A binder at this site had to cover exposed aromatic rings while also satisfying the acidic side chains and backbone groups scattered among them. The target was an FHA domain-containing protein, whose strands presented tyrosines and a phenylalanine alongside loops rich in charged residues. All structures and binding effects described here were computed, and none was measured in a laboratory.

Target sequence: MSVTFVMEFSDGQRVESSGSGVVGRNPVVHTPGTEFDDPASVELITVADDAKSVSRTHLAFGRYDDVFWVMDLGSANGTTITYPGEGTFACDPNTRHEVDPGSIVRFGNSSFVLSRR

Starting minibinder, 78 residues: NLANLSTEEKVEVMKRRIREFIEEFKEMKGSLLEFRFMMQRLMRALFKELGPDAEELQEMQRIFREFRKEFERELEQQ

A model of the two together, with the target as the first chain:
Amino acid sequence: MSVTFVMEFSDGQRVESSGSGVVGRNPVVHTPGTEFDDPASVELITVADDAKSVSRTHLAFGRYDDVFWVMDLGSANGTTITYPGEGTFACDPNTRHEVDPGSIVRFGNSSFVLSRR
Amino acid sequence: NLANLSTEEKVEVMKRRIREFIEEFKEMKGSLLEFRFMMQRLMRALFKELGPDAEELQEMQRIFREFRKEFERELEQQ
Repeated sequence: MSVTFVMEFSDGQRVESSGSGVVGRNPVVHTPGTEFDDPASVELITVADDAKSVSRTHLAFGRYDDVFWVMDLGSANGTTITYPGEGTFACDPNTRHEVDPGSIVRFGNSSFVLSRR
Repeated sequence: NLANLSTEEKVEVMKRRIREFIEEFKEMKGSLLEFRFMMQRLMRALFKELGPDAEELQEMQRIFREFRKEFERELEQQ
């Protein structure tokens, strides 16, 4: 059975994913710096962002084997990962970063907690 | 206990471990994606061992990023 990751967003959304996608205030699939194997199956996740702290297409996510990754797409406010029991690490733009279950991914004033089913 | 090292000593331990990893990775002939994930894993292991405070963490992350970018440029030139 393939691994399913769950993203619990700070705006109350709960998204289950076994593939890849993008997250933002108004995200689009054709974002420079991203390459998806199957664009038709790419998830678009829109987050509530009254403060306009989240870029239109802020970060991409996906998996490599059984590892979930995120990639900041050159966002205005950046992306960070806080791993369980560790400090907070800043993502380099346009670079995939592994995310462990239990981690918090922060982007602008928004965030999600990653879990694995 | 490596957490008791001075900031300068922690940085030097980190630099030595990064250089050793890069030498081993060159022998593996791995991909750029594999390099990036393995460097992230190395960074997290080192920070757990060295126990940096918040200020030290920021400086060590900066140095780590510079090493990663330098070697990535070497890979792209090959």

Helix 2 of the binder made most of the contacts, running from Leu33 and Phe37 against the target's Tyr64 and Arg96 to Met43 and Phe47 against its Phe89. Helix 3 added Gln61 beside that same ring, plus Arg65 and Arg68 paired with the target's Asp92. Each mutant was compared with the parent sequence, meaning the best design up to that point.

## Mutant 1: Phe37Gln/Gln40Val/Met43Phe

Introduced into the binder, Phe37Gln/Gln40Val/Met43Phe gave a severely compromised predicted affinity. In the parent, Phe37 lay against the target's Tyr64, Arg96 and Glu98, Gln40 hydrogen-bonded to its Glu98 backbone, and Met43 touched its Phe89. The mutant could not be placed reliably, so blaming the lost ring or amide remained an inference.

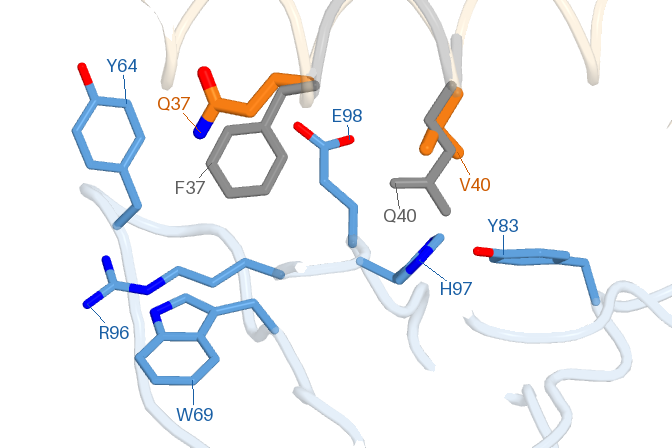
Phe37Gln/Gln40Val overlaid on the parent's pose near target Tyr64, Arg96, His97 and Glu98, with old side chains gray, new ones orange and target residues blue. Here and below, any dashes link polar atoms that lie close in one sampled model; the description keeps to bonds found in a majority of the models.

## Mutant 2: Leu33Ile/Met43Gln

When Leu33Ile/Met43Gln went into the binder, predicted affinity held about level. Isoleucine kept leucine's contacts with the target's Tyr64 and Arg96. Binder positions 43 and 61 lost steady contact with the target's Phe89, while Phe37 gained one with its Val67. Methionine therefore looked dispensable, but the parent sequence was kept.

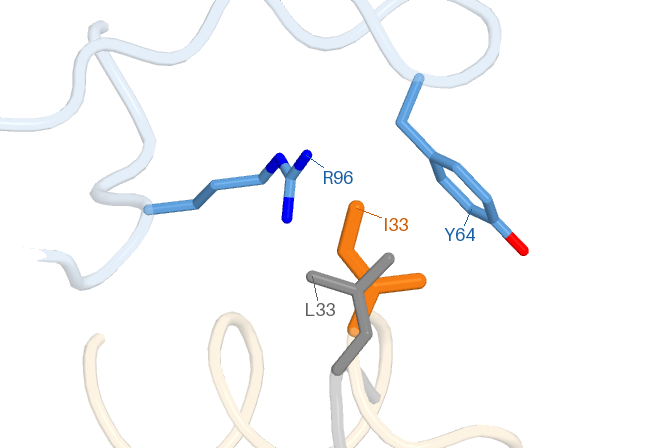
Leu33Ile beside target Tyr64 and Arg96.

## Mutant 3: Leu33Phe/Gln40Asn

Under Leu33Phe/Gln40Asn, modelled affinity moved sharply downward, and no dependable pose emerged. Asparagine retained the amide on a chain one carbon shorter, perhaps too short to reach the target's Glu98 backbone. The larger ring at binder position 33 might equally have crowded the target's Tyr64 and Arg96.

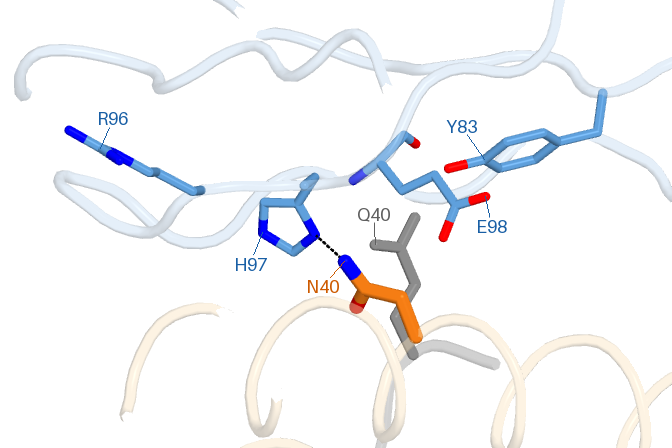
Gln40Asn with target Tyr83, Arg96, His97 and Glu98.

## Mutant 4: Phe37His/Gln40Phe

Our model suggested that Phe37His/Gln40Phe hindered recognition of the target. Histidine offered a smaller, more polar ring to the patch around the target's Tyr64, and a phenylalanine side chain could not reproduce the hydrogen bond of binder Gln40. Either could have mattered, but the bound geometry was too uncertain to tell.

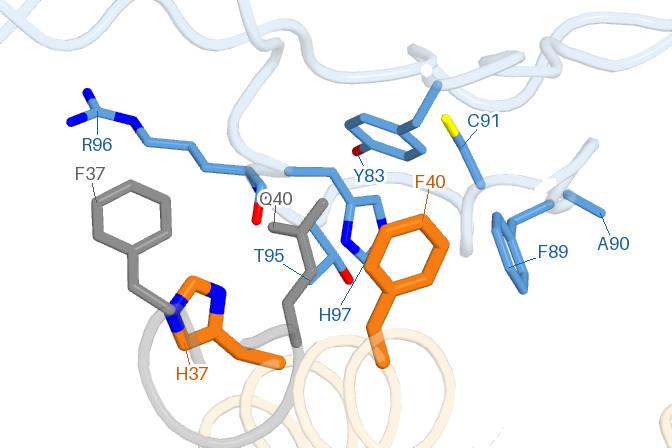
Phe37His/Gln40Phe with target residues including Tyr83, Phe89, Arg96 and His97.

## Mutant 5: Phe37Leu/Arg44Phe/Arg68Asn

Once introduced, Phe37Leu/Arg44Phe/Arg68Asn left computed affinity badly compromised, with no trustworthy pose. Binder Arg44 had done two jobs, resting against the target's Tyr83 and Phe89 while forming salt bridges with its Glu86 and Asp100. Phenylalanine could supply only the nonpolar part. With the charge facing target Asp92 and the binder's Phe37 ring also gone, several causes were plausible.

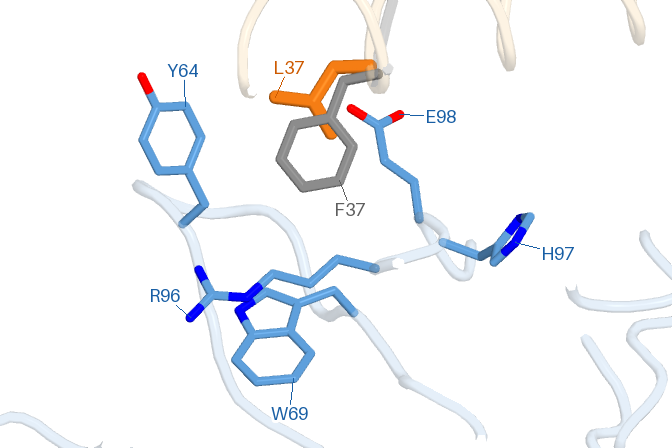
Phe37Leu superimposed on the parent's pose near target Tyr64, Trp69, Arg96 and Glu98.

## Mutant 6: Phe37Asp/Gln61Ile/Arg65Gln

With Phe37Asp/Gln61Ile/Arg65Gln in the binder, predicted affinity fell steeply. The mutant's placement was unresolved, but in the parent's geometry aspartate would have faced a like charge on the target's Glu98. On helix 3, isoleucine could not keep the hydrogen bond to the target's Thr88 backbone, nor glutamine the salt bridge to its Asp92.

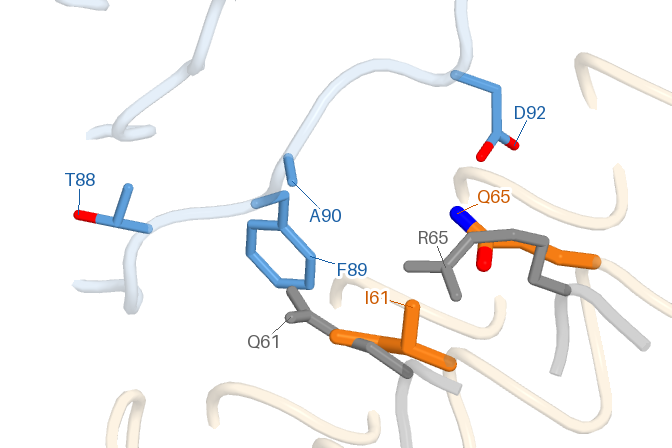
Gln61Ile/Arg65Gln laid onto the parent's pose beside target Thr88, Phe89, Ala90 and Asp92.

## Mutant 7: Gln40Ser/Phe47Ile

Under Gln40Ser/Phe47Ile, expected affinity moved far downward. Serine was probably too short to stand in for glutamine at the target's His97 and Glu98, and isoleucine removed an aromatic partner from its Phe89. No convincing complex was available to check either idea.

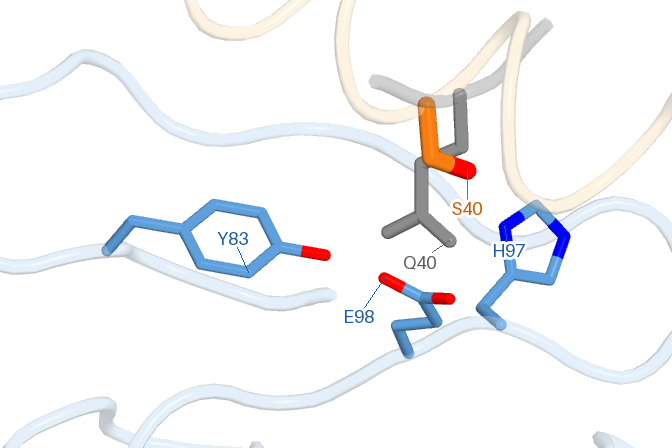
Gln40Ser overlaid on the parent's pose with target Tyr83, His97 and Glu98.

## Mutant 8: Arg41Lys/Arg65Thr

The model suggested that Arg41Lys/Arg65Thr impaired recognition, and it left the pose uncertain. These arginines had formed salt bridges with the target's Glu98 and Asp92, respectively. Lysine kept the charge with less reach and fewer hydrogen-bonding options, whereas threonine dropped it altogether. Their effects could not be separated.

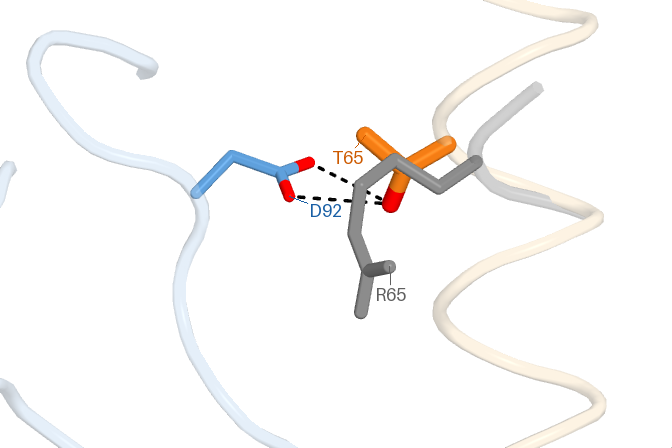
Arg65Thr with target Asp92.

## Mutant 9: Phe37Arg/Gln40Ile/Arg41Ile

Built into the binder, Phe37Arg/Gln40Ile/Arg41Ile gave a far weaker predicted affinity and no reliable binding mode. All three original residues had contacted the target's Glu98, by packing, a backbone hydrogen bond and a salt bridge. Putting charge where a ring had been, and hydrocarbon where polar groups had been, probably mismatched that surface.

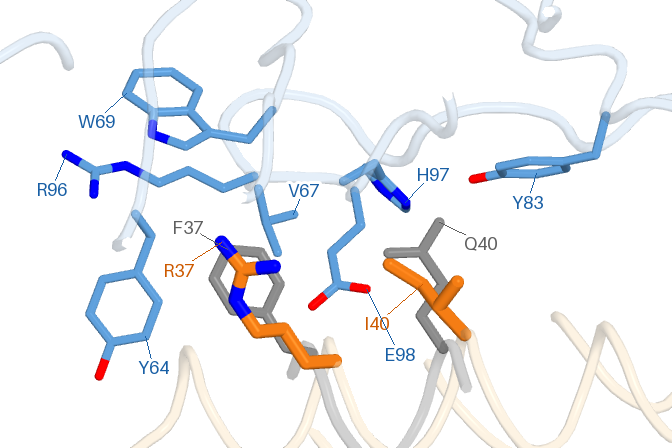
Phe37Arg/Gln40Ile placed on the parent's pose near target Tyr64, Tyr83, Arg96, His97 and Glu98.

## Mutant 10: Leu33Val/Leu57His

When Leu33Val/Leu57His was put into the binder, predicted affinity rose. On helix 3, Leu57 had only grazed the target's Gly87 and Thr88, whereas histidine settled against its Phe89. The smaller Val33 kept contact with the target's Tyr64 but lost its Arg96. Added ring packing seemed the likelier source of the gain, although neither replacement was tested alone. This mutant became the parent sequence.

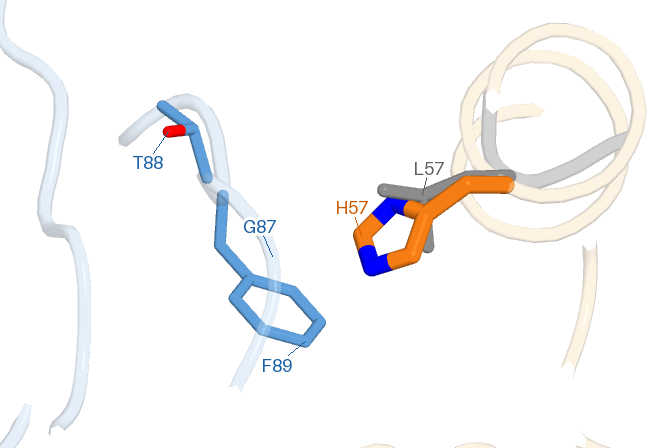
Leu57His beside target Gly87, Thr88 and Phe89.

## Mutant 11: Arg36Gln/Asp53Thr/Glu72Val

Under Arg36Gln/Asp53Thr/Glu72Val, computed affinity moved upward. Arg36 on helix 2 had merely brushed the target's Thr95; glutamine lay against both Thr95 and Arg96 and hydrogen-bonded to the latter's backbone. Binder Gln40 gave up a bond it had made to that backbone in the parent and gained bonds to the target's Tyr83 and His97, while binder Val33 picked up contact with target Arg96.

A neutral amide plausibly suited the neighborhood of a target arginine better than another positive charge did. Binder positions 53, in a loop, and 72, on helix 3, had no persistent target contact before or after, though indirect effects remained possible. All three replacements were carried forward.

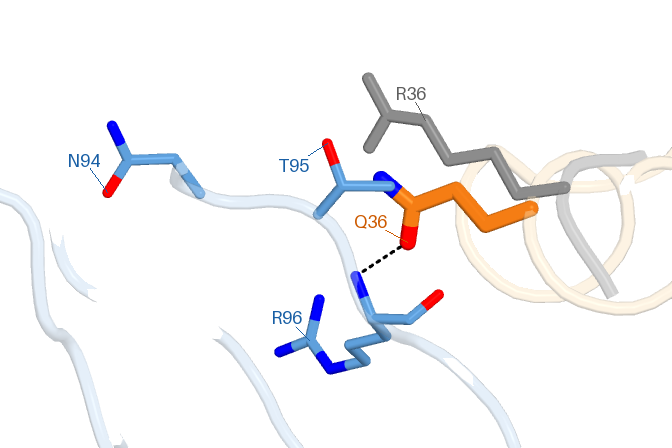
Arg36Gln beside target Asn94, Thr95 and Arg96.

## Mutant 12: Met43Gln/Gln61Glu

Our model suggested that Met43Gln/Gln61Glu had little effect on recognition. Here Gln43 preserved methionine's contact with the target's Phe89. The parent's Gln61 had touched that ring and bonded to the backbone of target Thr88 and Ala90, but glutamate kept only the Ala90 bond. Those losses appeared tolerable, and the parent sequence stayed unchanged.

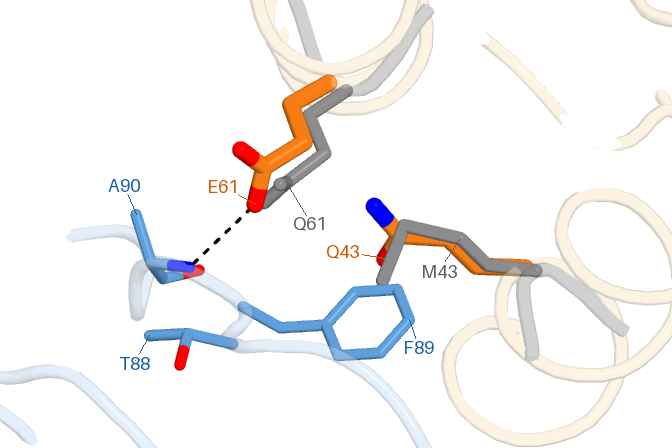
Met43Gln/Gln61Glu around target Thr88, Phe89 and Ala90.

## Mutant 13: Asn4Asp/Gln61Glu/Lys69Ile

Introduced together, Asn4Asp/Gln61Glu/Lys69Ile gave an essentially conserved predicted affinity. Binder Glu61 again kept the backbone bond to target Ala90 and lost the one to Thr88, this time staying against Phe89. Binder positions 4 and 69 did not engage the target steadily in either form. The Thr88 bond again looked expendable, and the mutant was not adopted.

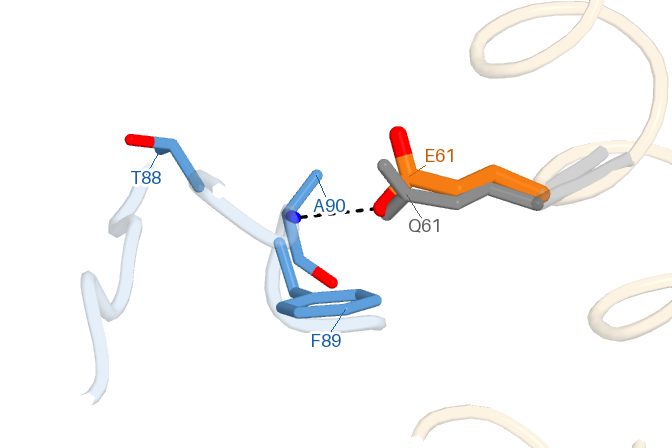
Gln61Glu beside target Thr88, Phe89 and Ala90.

## Mutant 14: Glu34Val/Gln36His/Gln61Met

When the binder received Glu34Val/Gln36His/Gln61Met, modelled affinity fell. Val34 made fuller contact with the target's Tyr64, but His36 only skimmed its Thr95 and Met61 had no lasting partner, so both glutamines' bonds to the target backbone disappeared. Binder Gln40 exchanged its bond to target Tyr83 for backbone bonds at Arg96 and Glu98. Binder Val33 also left target Arg96, and binder Lys48 lost a salt bridge to target Glu86. The new contacts apparently could not repay these losses.

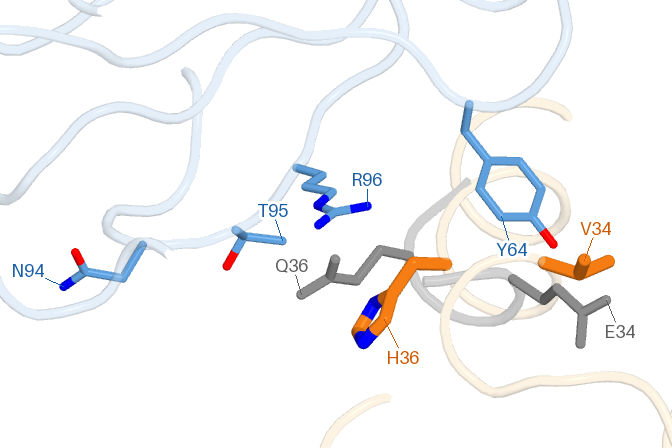
Glu34Val/Gln36His near target Tyr64, Asn94, Thr95 and Arg96.

## Mutant 15: Arg41Glu/Phe47Thr/Gln61Tyr

Under Arg41Glu/Phe47Thr/Gln61Tyr, predicted affinity dropped sharply, and the complex was poorly defined. Judging from the parent, reversing the charge at binder position 41 could have repelled the target's Glu98. Threonine also took a ring away from the target's Phe89, and tyrosine may have been too bulky for glutamine's place along that strand.

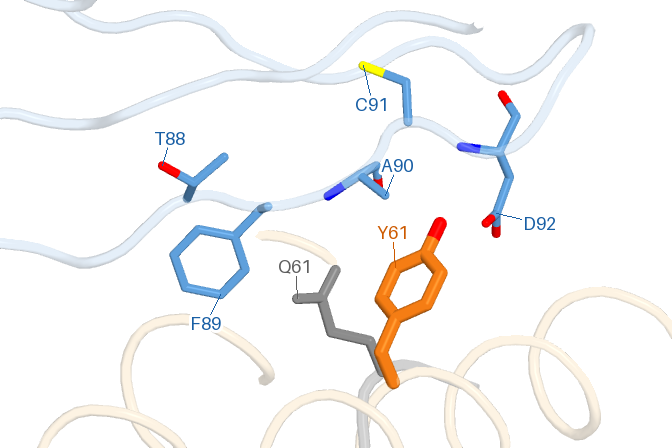
Gln61Tyr overlaid on the parent's pose along target Thr88 through Asp92.

## Mutant 16: Glu27Lys/Gln61Glu/Arg65Ser

Our model suggested that Glu27Lys/Gln61Glu/Arg65Ser enhanced recognition. Ser65 replaced arginine's salt bridge to the target's Asp92 with a hydrogen bond, while binder Arg68 gained packing against that aspartate and binder Gln40 added a bond to the target's Glu98 backbone. Glu61 retained contact with target Phe89 and Ala90, and position 27 on helix 1 still made no steady contact.

Because Gln61Glu had appeared in two neutral mutants, the rearrangement around Asp92 was a tempting explanation. However, Lys27 might also have helped through long-range attraction to the acidic target. All three replacements entered the parent sequence.

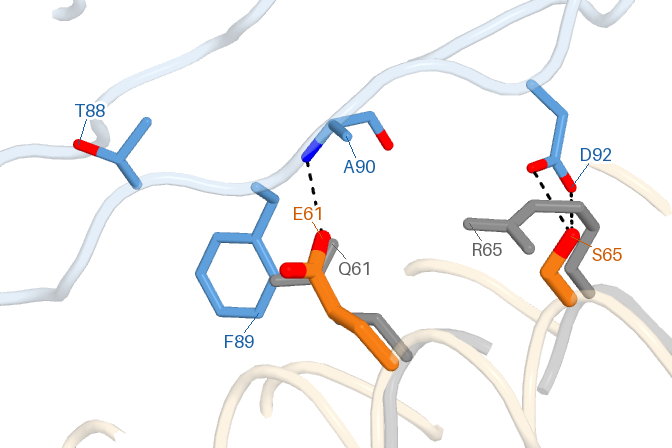
Gln61Glu/Arg65Ser beside target Thr88, Phe89, Ala90 and Asp92.

## Mutant 17: Gln40Met/Arg41Tyr

Placed in the binder, Gln40Met/Arg41Tyr gave a greatly reduced computed affinity and no credible pose. The parent's Gln40 bonded to the target's Tyr83, His97 and Glu98 backbone, a network that methionine could not reproduce despite its similar length. Tyrosine also lacked the charge that had paired binder Arg41 with Glu98. Either loss could have explained the result.

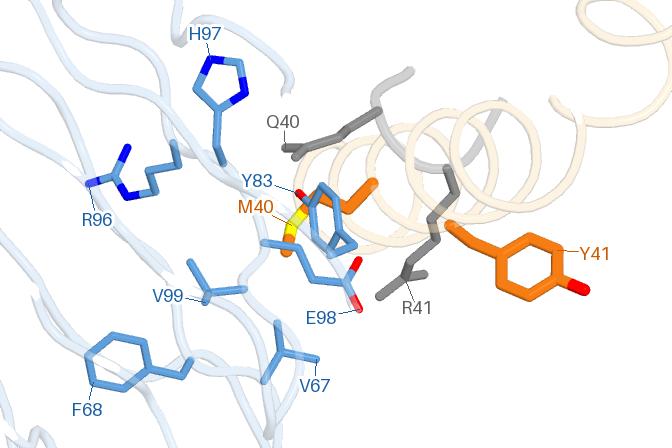
Gln40Met/Arg41Tyr superimposed on the parent's pose near target Tyr83, Arg96, His97 and Glu98.

## Mutant 18: Gln36Thr/Phe37Leu/Glu61Phe

With Gln36Thr/Phe37Leu/Glu61Phe put into the binder, predicted affinity fell a long way. Thr36 touched the target's Arg96 without bonding to its backbone, and Leu37 missed the target's Val67 and Trp69, both reached by the parent's phenylalanine. Phe61 lay against target Ala90 and Asp92 but made no hydrogen bond.

Elsewhere, binder Gln40 lost its bond to target His97, and binder Arg44 left target Phe89. New contacts from binder Glu34 to target Tyr64 and from Gln40 to target Glu98 apparently did not compensate.

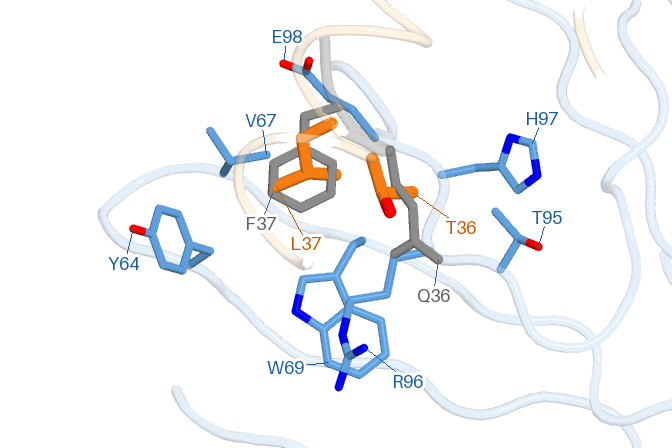
Gln36Thr/Phe37Leu near target Tyr64, Val67, Trp69, Thr95 and Arg96.

## What the target wanted

The best design was mutant 16, predicted to bind far better than the start and modelled with a confident interface. It carried Glu27Lys/Leu33Val/Arg36Gln/Asp53Thr/Leu57His/Gln61Glu/Arg65Ser/Glu72Val.

Final sequence: NLANLSTEEKVEVMKRRIREFIEEFKKMKGSLVEFQFMMQRLMRALFKELGPTAEEHQEMERIFSEFRKEFVRELEQQ

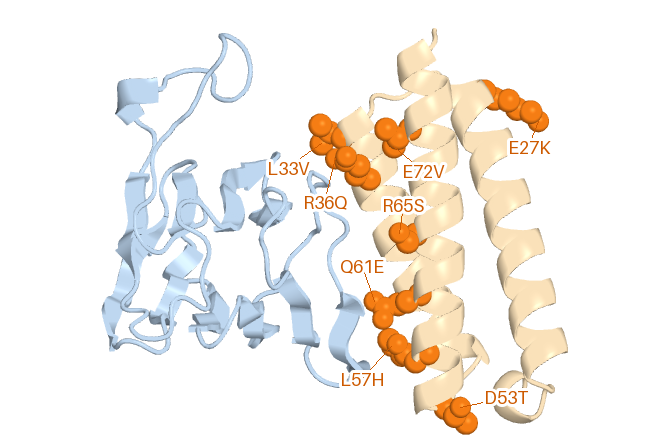
The whole final complex, with the target pale blue, the binder pale orange and side chains that differ from the start as orange spheres.

On binder helix 2, the predictions favored an aliphatic residue at 33 and phenylalanine at 37 for the target's Tyr64 patch, glutamines at 36 and 40 for its loop backbone, and arginines at 41 and 44 for its Glu98, Glu86 and Asp100. Around the target's Phe89 they favored rings at binder positions 47 and 57, accepting methionine or glutamine at 43 and a hydrogen-bonding glutamine or glutamate at 61. The target's Asp92 was well served by binder Ser65 together with Arg68.

The predictions argued against trading the binder's hydrogen-bonding side chains for hydrophobic bulk, or removing its positive charges at 41 and 44. Every mutant that replaced binder Phe37 or Gln40 was predicted to bind less well. Although those replacements always came with others, these were the two positions the predictions most favored leaving alone.